Student: The target is the stress-response A/B barrel domain-containing protein from Gibberella fujikuroi.

Target sequence: MSITHTVLFQFKDSVDQKDVTKTCDDFLQLKDLCIHPTSKKPYITSLQGGKDNSPEGMQNGITHGFVATFESAEDRDYYVKTDPAHQAFIAQVGGLVEKAIVVDFTNGVY

Starting minibinder: QRAFASADERLDRFIRFARGNAKALVFGLHKYAELLGVSAEETIEHLRRQGLPEAAEAYRDLVENGPDFDERKYFQ

Predicted starting complex, target first:
């Protein structure tokens, strides 16, 4: 079953806009860089994200959101636990965010 | 889509992607090169061509020494 992987960042106020922009571009690059060890092909089916622009005022400090989709929980688990491009991204982003919120779901499953 | 990207092209993209953190680059690239089936010598050449001779030296040491690799020589 398809998995939707949602990542919300609050970048620290001290982080320069250049570094925020680069980090967001790096995150989006994971769609191309993440390859599956069996197929040797990209396995993230979609990946998009950007700066919050909601007018509702309910961000709770979150500044940016990213949404990825996977064909299966197995692919999502490989991404989270093993993928070397994802691991390198996490190592670079760790000092830049005040908080991160991650929510994963299958559409229509409550 | 870039589904046609060669192993060399993907390796170069990974290096550019991770070069801001030397430790993440070297450890990540070791796994990524193995995933792509790229030899250690080819990977070292890619690092040197991108102006990263210190990362190339650390990479060689990591590959040659495996569990005995002392990252403090390179990354503190």
């Amino acid at each position: 079953m398809s998995i939707t992987h949602t990542v919300l960042f609050q970048f620290k106020d001290s982080v320069d806009q250049k570094d925020v922009t680069k980090t967001c571009d790096d995150f989006l690059q994971l769609k191309d860089l993440c390859i599956h060890p069996t197929s040797k092909k990209p396995y993230i089916t979609s990946l998009q994200g950007g700066k919050d622009n909601s007018p509702e005022g309910m961000q709770n400090g979150i500044t940016h959101g990213f949404v990825a989709t996977f064909e299966s929980a197995e692919d999502r688990d490989y991404y989270v636990k093993t993928d070397p491009a994802h691991q390198a991204f996490i190592a670079q982003v760790g000092g830049l965010v005040e908080k991160a919120i991650v929510v994963d779901f299958t559409n229509g499953v409550y | 889509q870039r589904a046609f990207a060669s192993a060399d092209e993907r390796l170069d993209r990974f290096i550019r992607f991770a070069r801001g953190n030397a430790k993440a680059l070297v450890f990540g690239l070791h796994k990524y090169a193995e995933l792509l089936g790229v030899s250690a010598e080819e990977t070292i050449e890619h690092l040197r061509r991108q102006g990263l001779p210190e990362a190339a030296e650390a990479y060689r040491d990591l590959v040659e020494n495996g569990p005995d690799f002392d990252e403090r020589k390179y990354f503190q």

Tutor: Every structure and outcome here is a computer prediction, not a laboratory measurement.

Student: The binder's F27, in helix 2, has no steady target contact. Is F27L likely to gain or lose affinity?

Tutor: Likely neither. Leucine makes no steady contact either, so the starting design remains our reference.

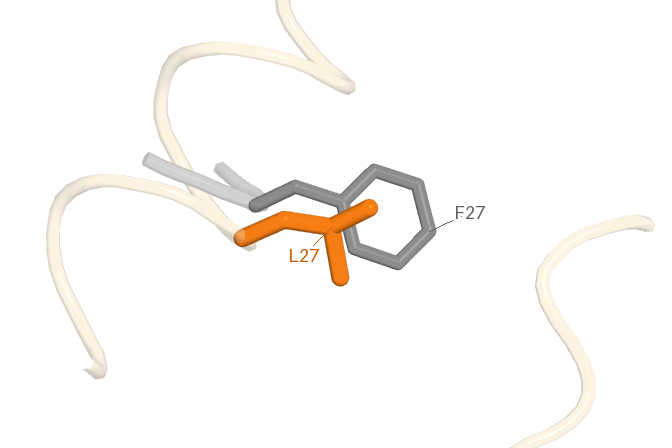
F27L, with no target residue near enough to draw; close-ups show old side chains in gray, new ones in orange and target residues in blue. Here and below, any dashes link polar atoms that lie close in one sampled model; the discussion ignores those that don't recur across predictions.

Student: In helix 1, R10 lies against the target's I35 and forms a salt bridge and backbone hydrogen bond with its D32. Weaker or stronger with R10Q?

Tutor: Stronger, by prediction, so this becomes the reference. Glutamine keeps only the hydrogen bond. The binder's R13 also loses its salt bridge to D32, while its F4 reaches the target's K41. Pairing charges with D32 appears dispensable, perhaps because exposed charges are already well hydrated.

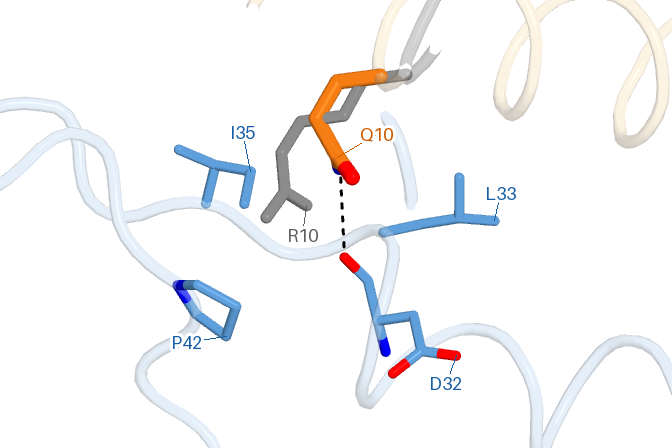
R10Q beside target D32, L33, I35 and P42.

Student: K31, in helix 2, touches the target's P84 and hydrogen-bonds to its Q87. Is K31P better, worse or the same?

Tutor: About the same in the model. Proline retains P84 but loses the Q87 bond, which therefore seems to matter little.

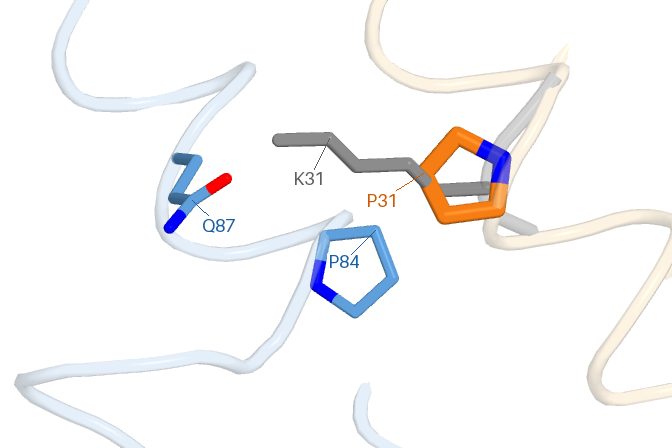
K31P beside target P84 and Q87.

Student: F17, in helix 1, sits against target D26, Q29, L30, L33 and F89, and its backbone hydrogen-bonds to Q92. Is F17W expected to increase affinity?

Tutor: No change is expected. Tryptophan keeps that packing, adds A88, and trades the Q92 bond for one to D26's backbone. This largely hydrophobic patch seems to accept a bigger ring without rewarding it.

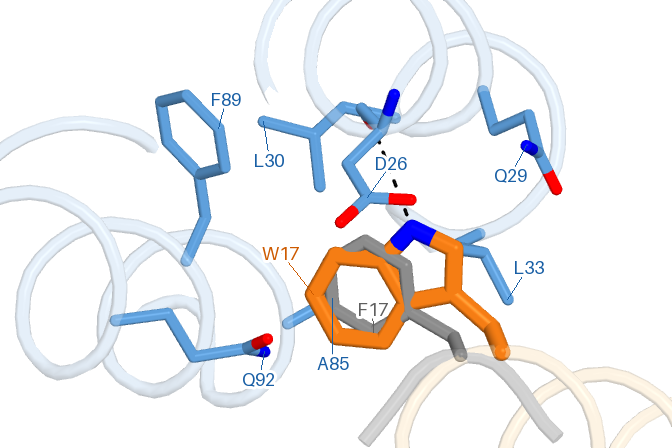
F17W among target D26, Q29, L30, L33, F89 and Q92.

Student: R13, in helix 1, now only grazes target D32 and L33. My colleague thinks R13A binds more poorly. Is that so?

Tutor: No, it is predicted to bind more strongly, and becomes the reference. Alanine hardly meets the target, but the binder's F4 moves from target K41 onto D32 and L33, while Q10 loses its hydrogen bond. Removing a long, underused side chain may make room for that ring.

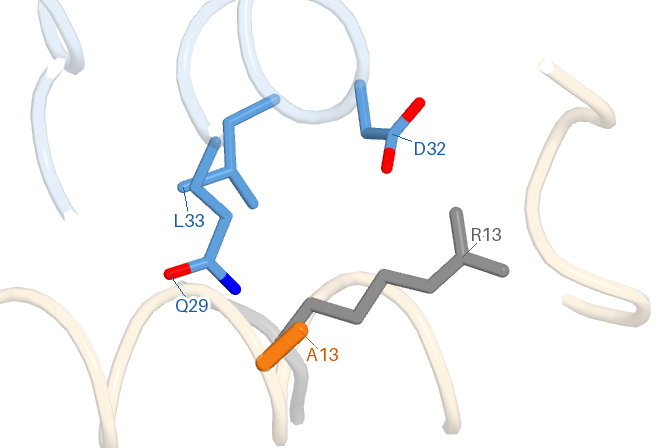
R13A near target Q29, D32 and L33.

Student: A24, in helix 2, rests on the target's A88. Would A24P gain or lose affinity?

Tutor: Affinity probably holds. Proline touches both A88 and A91, although binder residues 31 and 35 lose hydrogen bonds. Its compact ring plausibly substitutes for alanine's methyl group.

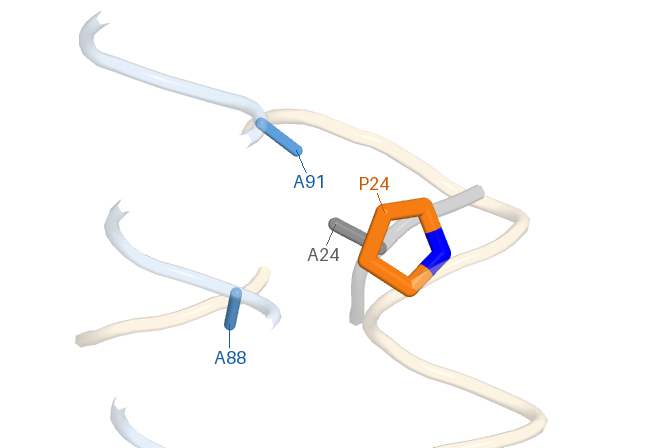
A24P beside target A88 and A91.

Student: Weaker or stronger if A24G removes that methyl group from against A88?

Tutor: Predicted weaker. Glycine only brushes the target's A88 and A91. Unlike proline, it offers little packing surface, and it may loosen the helix.

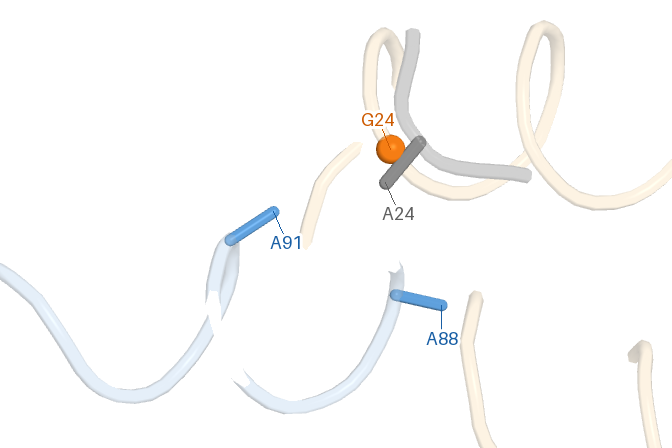
A24G beside target A88 and A91.

Student: Next come A24R and L35N together. Besides A24's contact with A88, helix 2's L35 touches target I35, P37 and P84, with a backbone hydrogen bond to K40. Better, worse or the same?

Tutor: Worse, as modelled. Arginine contacts A91 instead of A88. Asparagine keeps P37 and K40 and hydrogen-bonds to Y78, but leaves the target's I35 and P84. Lost hydrophobic packing could explain it, though neither mutation can be blamed individually.

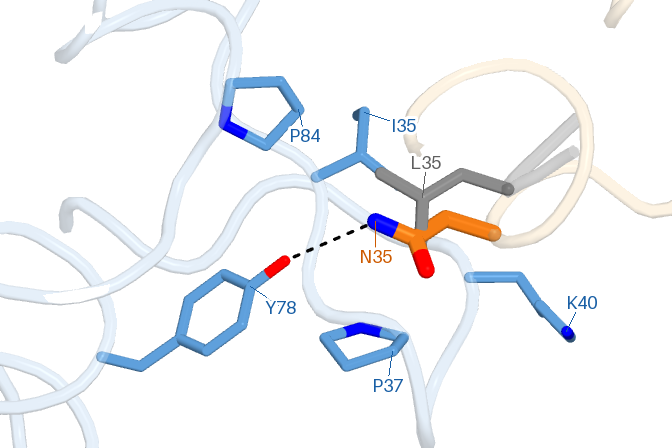
L35N among target I35, P37, K40, Y78 and P84.

Student: The binder's loop residue A3 skims target P42, while F17 meets D26, L30, L33, F89 and Q92. Should A3M with F17L increase affinity?

Tutor: No change is expected. Methionine settles against P42. Leucine contacts D26, L33, A88 and F89, losing L30 and the Q92 bond. An aromatic ring may be optional here, unless methionine offsets a loss.

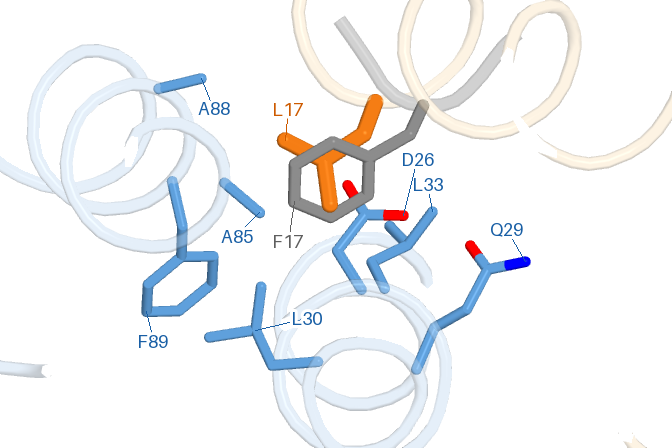
F17L among target D26, L30, L33, A88 and F89.

Student: A18, in helix 1, lightly touches target A88 and Q92. My colleague expects A18Q to bind more poorly. Do you agree?

Tutor: Yes, predicted binding is far weaker. Glutamine presses against A88 and hydrogen-bonds to Q92, while the binder's F17 loses its backbone bond to Q92. F17W sheds that bond without harm, so crowding is the likelier cause.

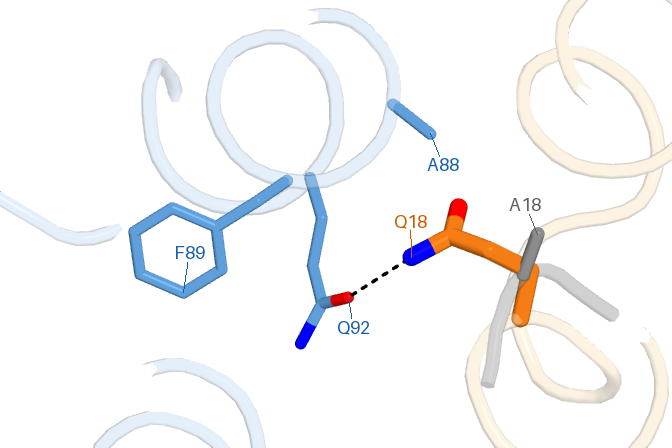
A18Q beside target A88, F89 and Q92.

Student: In helix 2, G28 just reaches the target's P84, and L35 meets its I35, P37, P84 and K40. Do G28N and L35I together gain or lose affinity?

Tutor: They likely gain, and both enter the reference. Asparagine lies against P84 and A88, perhaps filling a gap left by glycine. Isoleucine preserves leucine's contacts, and the binder's Y32 gains the target's I35. This design alone cannot divide the credit.

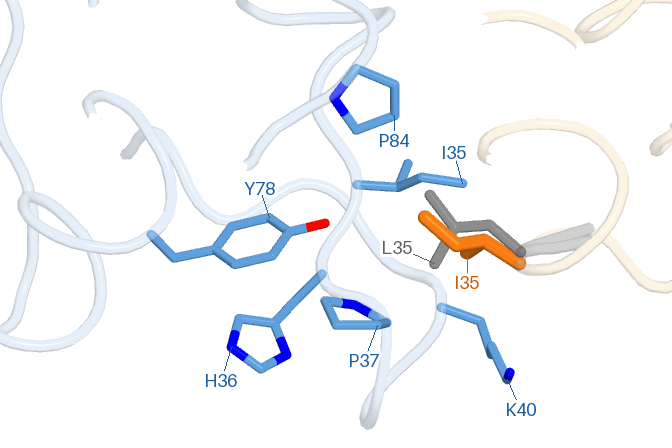
L35I among target I35, H36, P37, K40, Y78 and P84.

Student: F14, in helix 1, covers target P84 and A85. Weaker or stronger with F14I?

Tutor: Much weaker in the prediction. Isoleucine touches both, plus A88, but the binder shifts position, and its F4 leaves target D32 and L33 for K41 and P42. The flat ring may seat the binder in a way a branched side chain cannot.

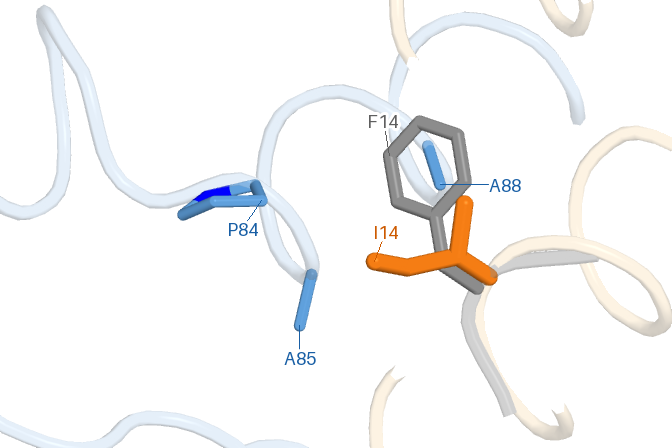
F14I beside target P84, A85 and A88, with the old binder superimposed on the new pose.

Student: The binder's I35 contacts target I35, P37, P84 and K40. Is reverting it with I35L better, worse or the same?

Tutor: Computed binding is about the same. Leucine keeps the packing without the K40 hydrogen bond, and binder Q10 and Y32 lose the target's I35. That suggests G28N supplies most of the pair's gain. The reference keeps isoleucine.

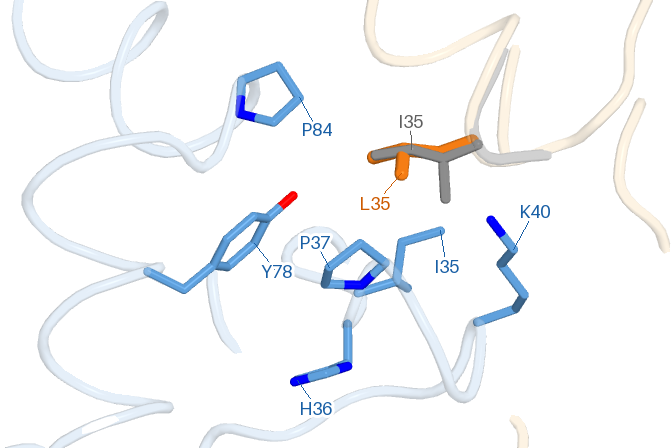
I35L among target I35, H36, P37, K40, Y78 and P84.

Student: N21, in the loop between helices 1 and 2, grazes target A91 and Q92. Is N21L expected to increase affinity?

Tutor: No, a large decrease is expected. Leucine contacts A88, A91 and Q92, but the binder's F4 and Q10 lose their packing. Asparagine may support a turn that positions the helices; the added contacts alone don't explain the drop.

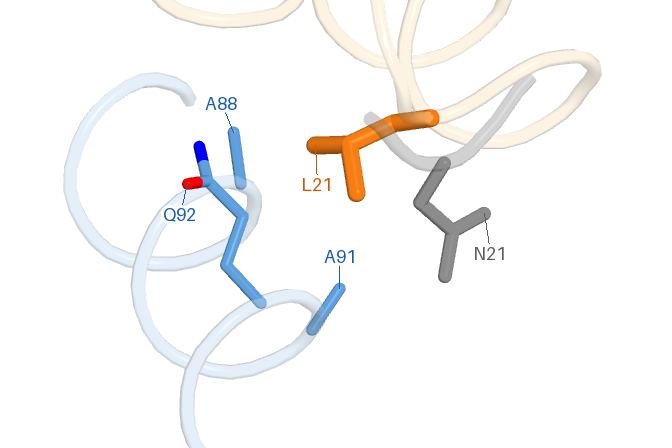
N21L beside target A88, A91 and Q92.

Student: K31 now touches only the target's P84. My colleague suspects K31L weakens binding. What is your opinion?

Tutor: Predicted binding is comparable. Leucine touches P84 too. As with proline, a little nonpolar contact seems sufficient, so lysine stays.

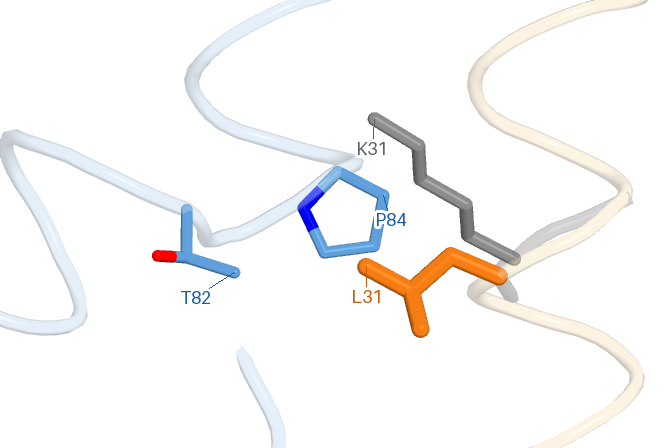
K31L beside target T82 and P84.

Student: The binder's Q1 brushes target K31 and D32, and N21 brushes A91 and Q92. Does Q1Y with N21F gain or lose affinity?

Tutor: It likely loses a great deal. Tyrosine finds no steady contact. Phenylalanine meets A88 and Q92, while the binder's F17 loses A85 and its Q92 bond. N21L makes position 21 the main suspect, though Q1Y may contribute.

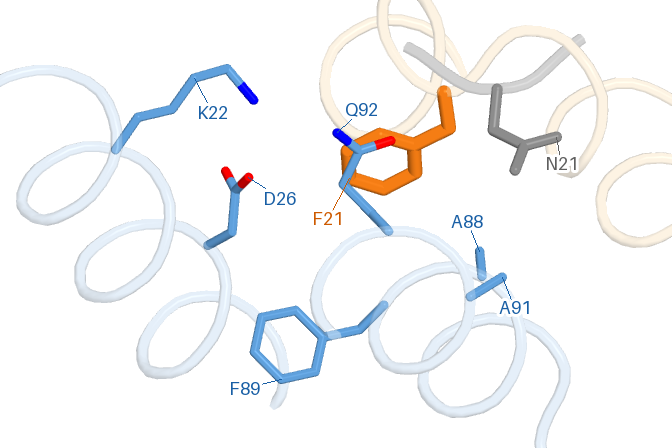
N21F near target A88, F89, A91 and Q92.

Student: Weaker or stronger with N21Y and K31R, where N21 grazes target A91 and Q92 and K31 touches P84?

Tutor: Far weaker, the model suggests. Tyrosine lies against Q92, and the binder's F17 suffers the same losses. Arginine keeps P84 and adds a hydrogen bond to target T82's backbone. Since position 31 tolerates other mutations, replacing N21 is again the likelier cause.

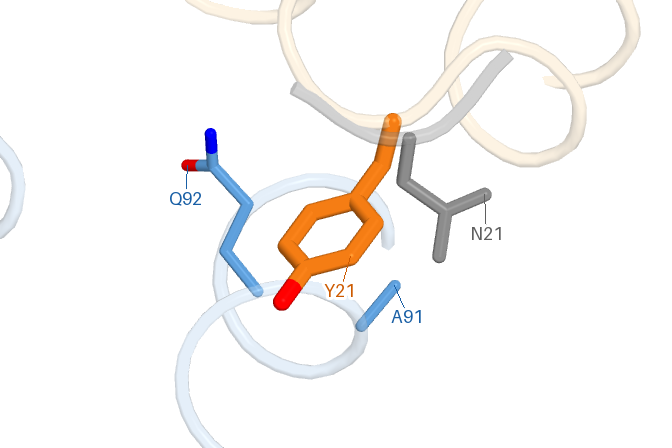
N21Y beside target A91 and Q92.

Student: In helix 2, K31 touches the target's P84 and L36 its I35. Is K31F with L36F better, worse or the same?

Tutor: Predicted worse. Each ring keeps its partner, but the binder's Y32 loses target I35, F4 loses L33 and F17 loses A85. Extra bulk may disturb the fit, though which ring is responsible is unclear.

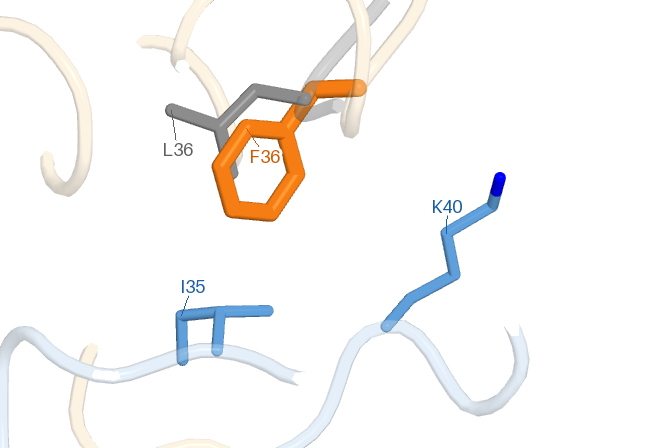
L36F beside target I35 and K40.

Student: Which design is best overall?

Tutor: The one carrying R10Q, R13A, G28N and L35I. Its predicted binding is far better than the starting design's, and its interface is modelled with confidence.

Final sequence: QRAFASADEQLDAFIRFARGNAKALVFNLHKYAEILGVSAEETIEHLRRQGLPEAAEAYRDLVENGPDFDERKYFQ

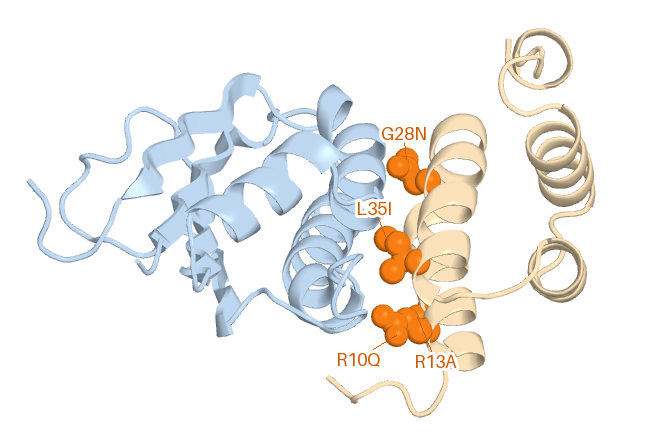
The final complex, with the target pale blue, the binder pale orange and side chains that differ from the start as orange spheres.

Student: What does this target want from a binder?

Tutor: The predictions favor close, mostly hydrophobic packing. On the binder, keep phenylalanine at 14 over target P84 and A85, and a sizeable hydrophobic residue at 17 against L33 and F89. Isoleucine or leucine at 35 suits the target's I35, P37 and P84, while asparagine at 28 reaches P84 and A88. Binder F4 and Y32 both contact target L33, and Y32 hydrogen-bonds to its backbone, though neither is tested by mutation.

Near the target's D32, the predictions prefer binder Q10 and A13 to arginines. Position 31 accepts lysine, proline or leucine. They favor alanine at 18, asparagine at 21 and a compact side chain at 24. They disfavor glycine at 24, paired aromatic rings at 31 and 36, and especially extra bulk at 18 or 21 facing target A88 and Q92, even when it adds contacts.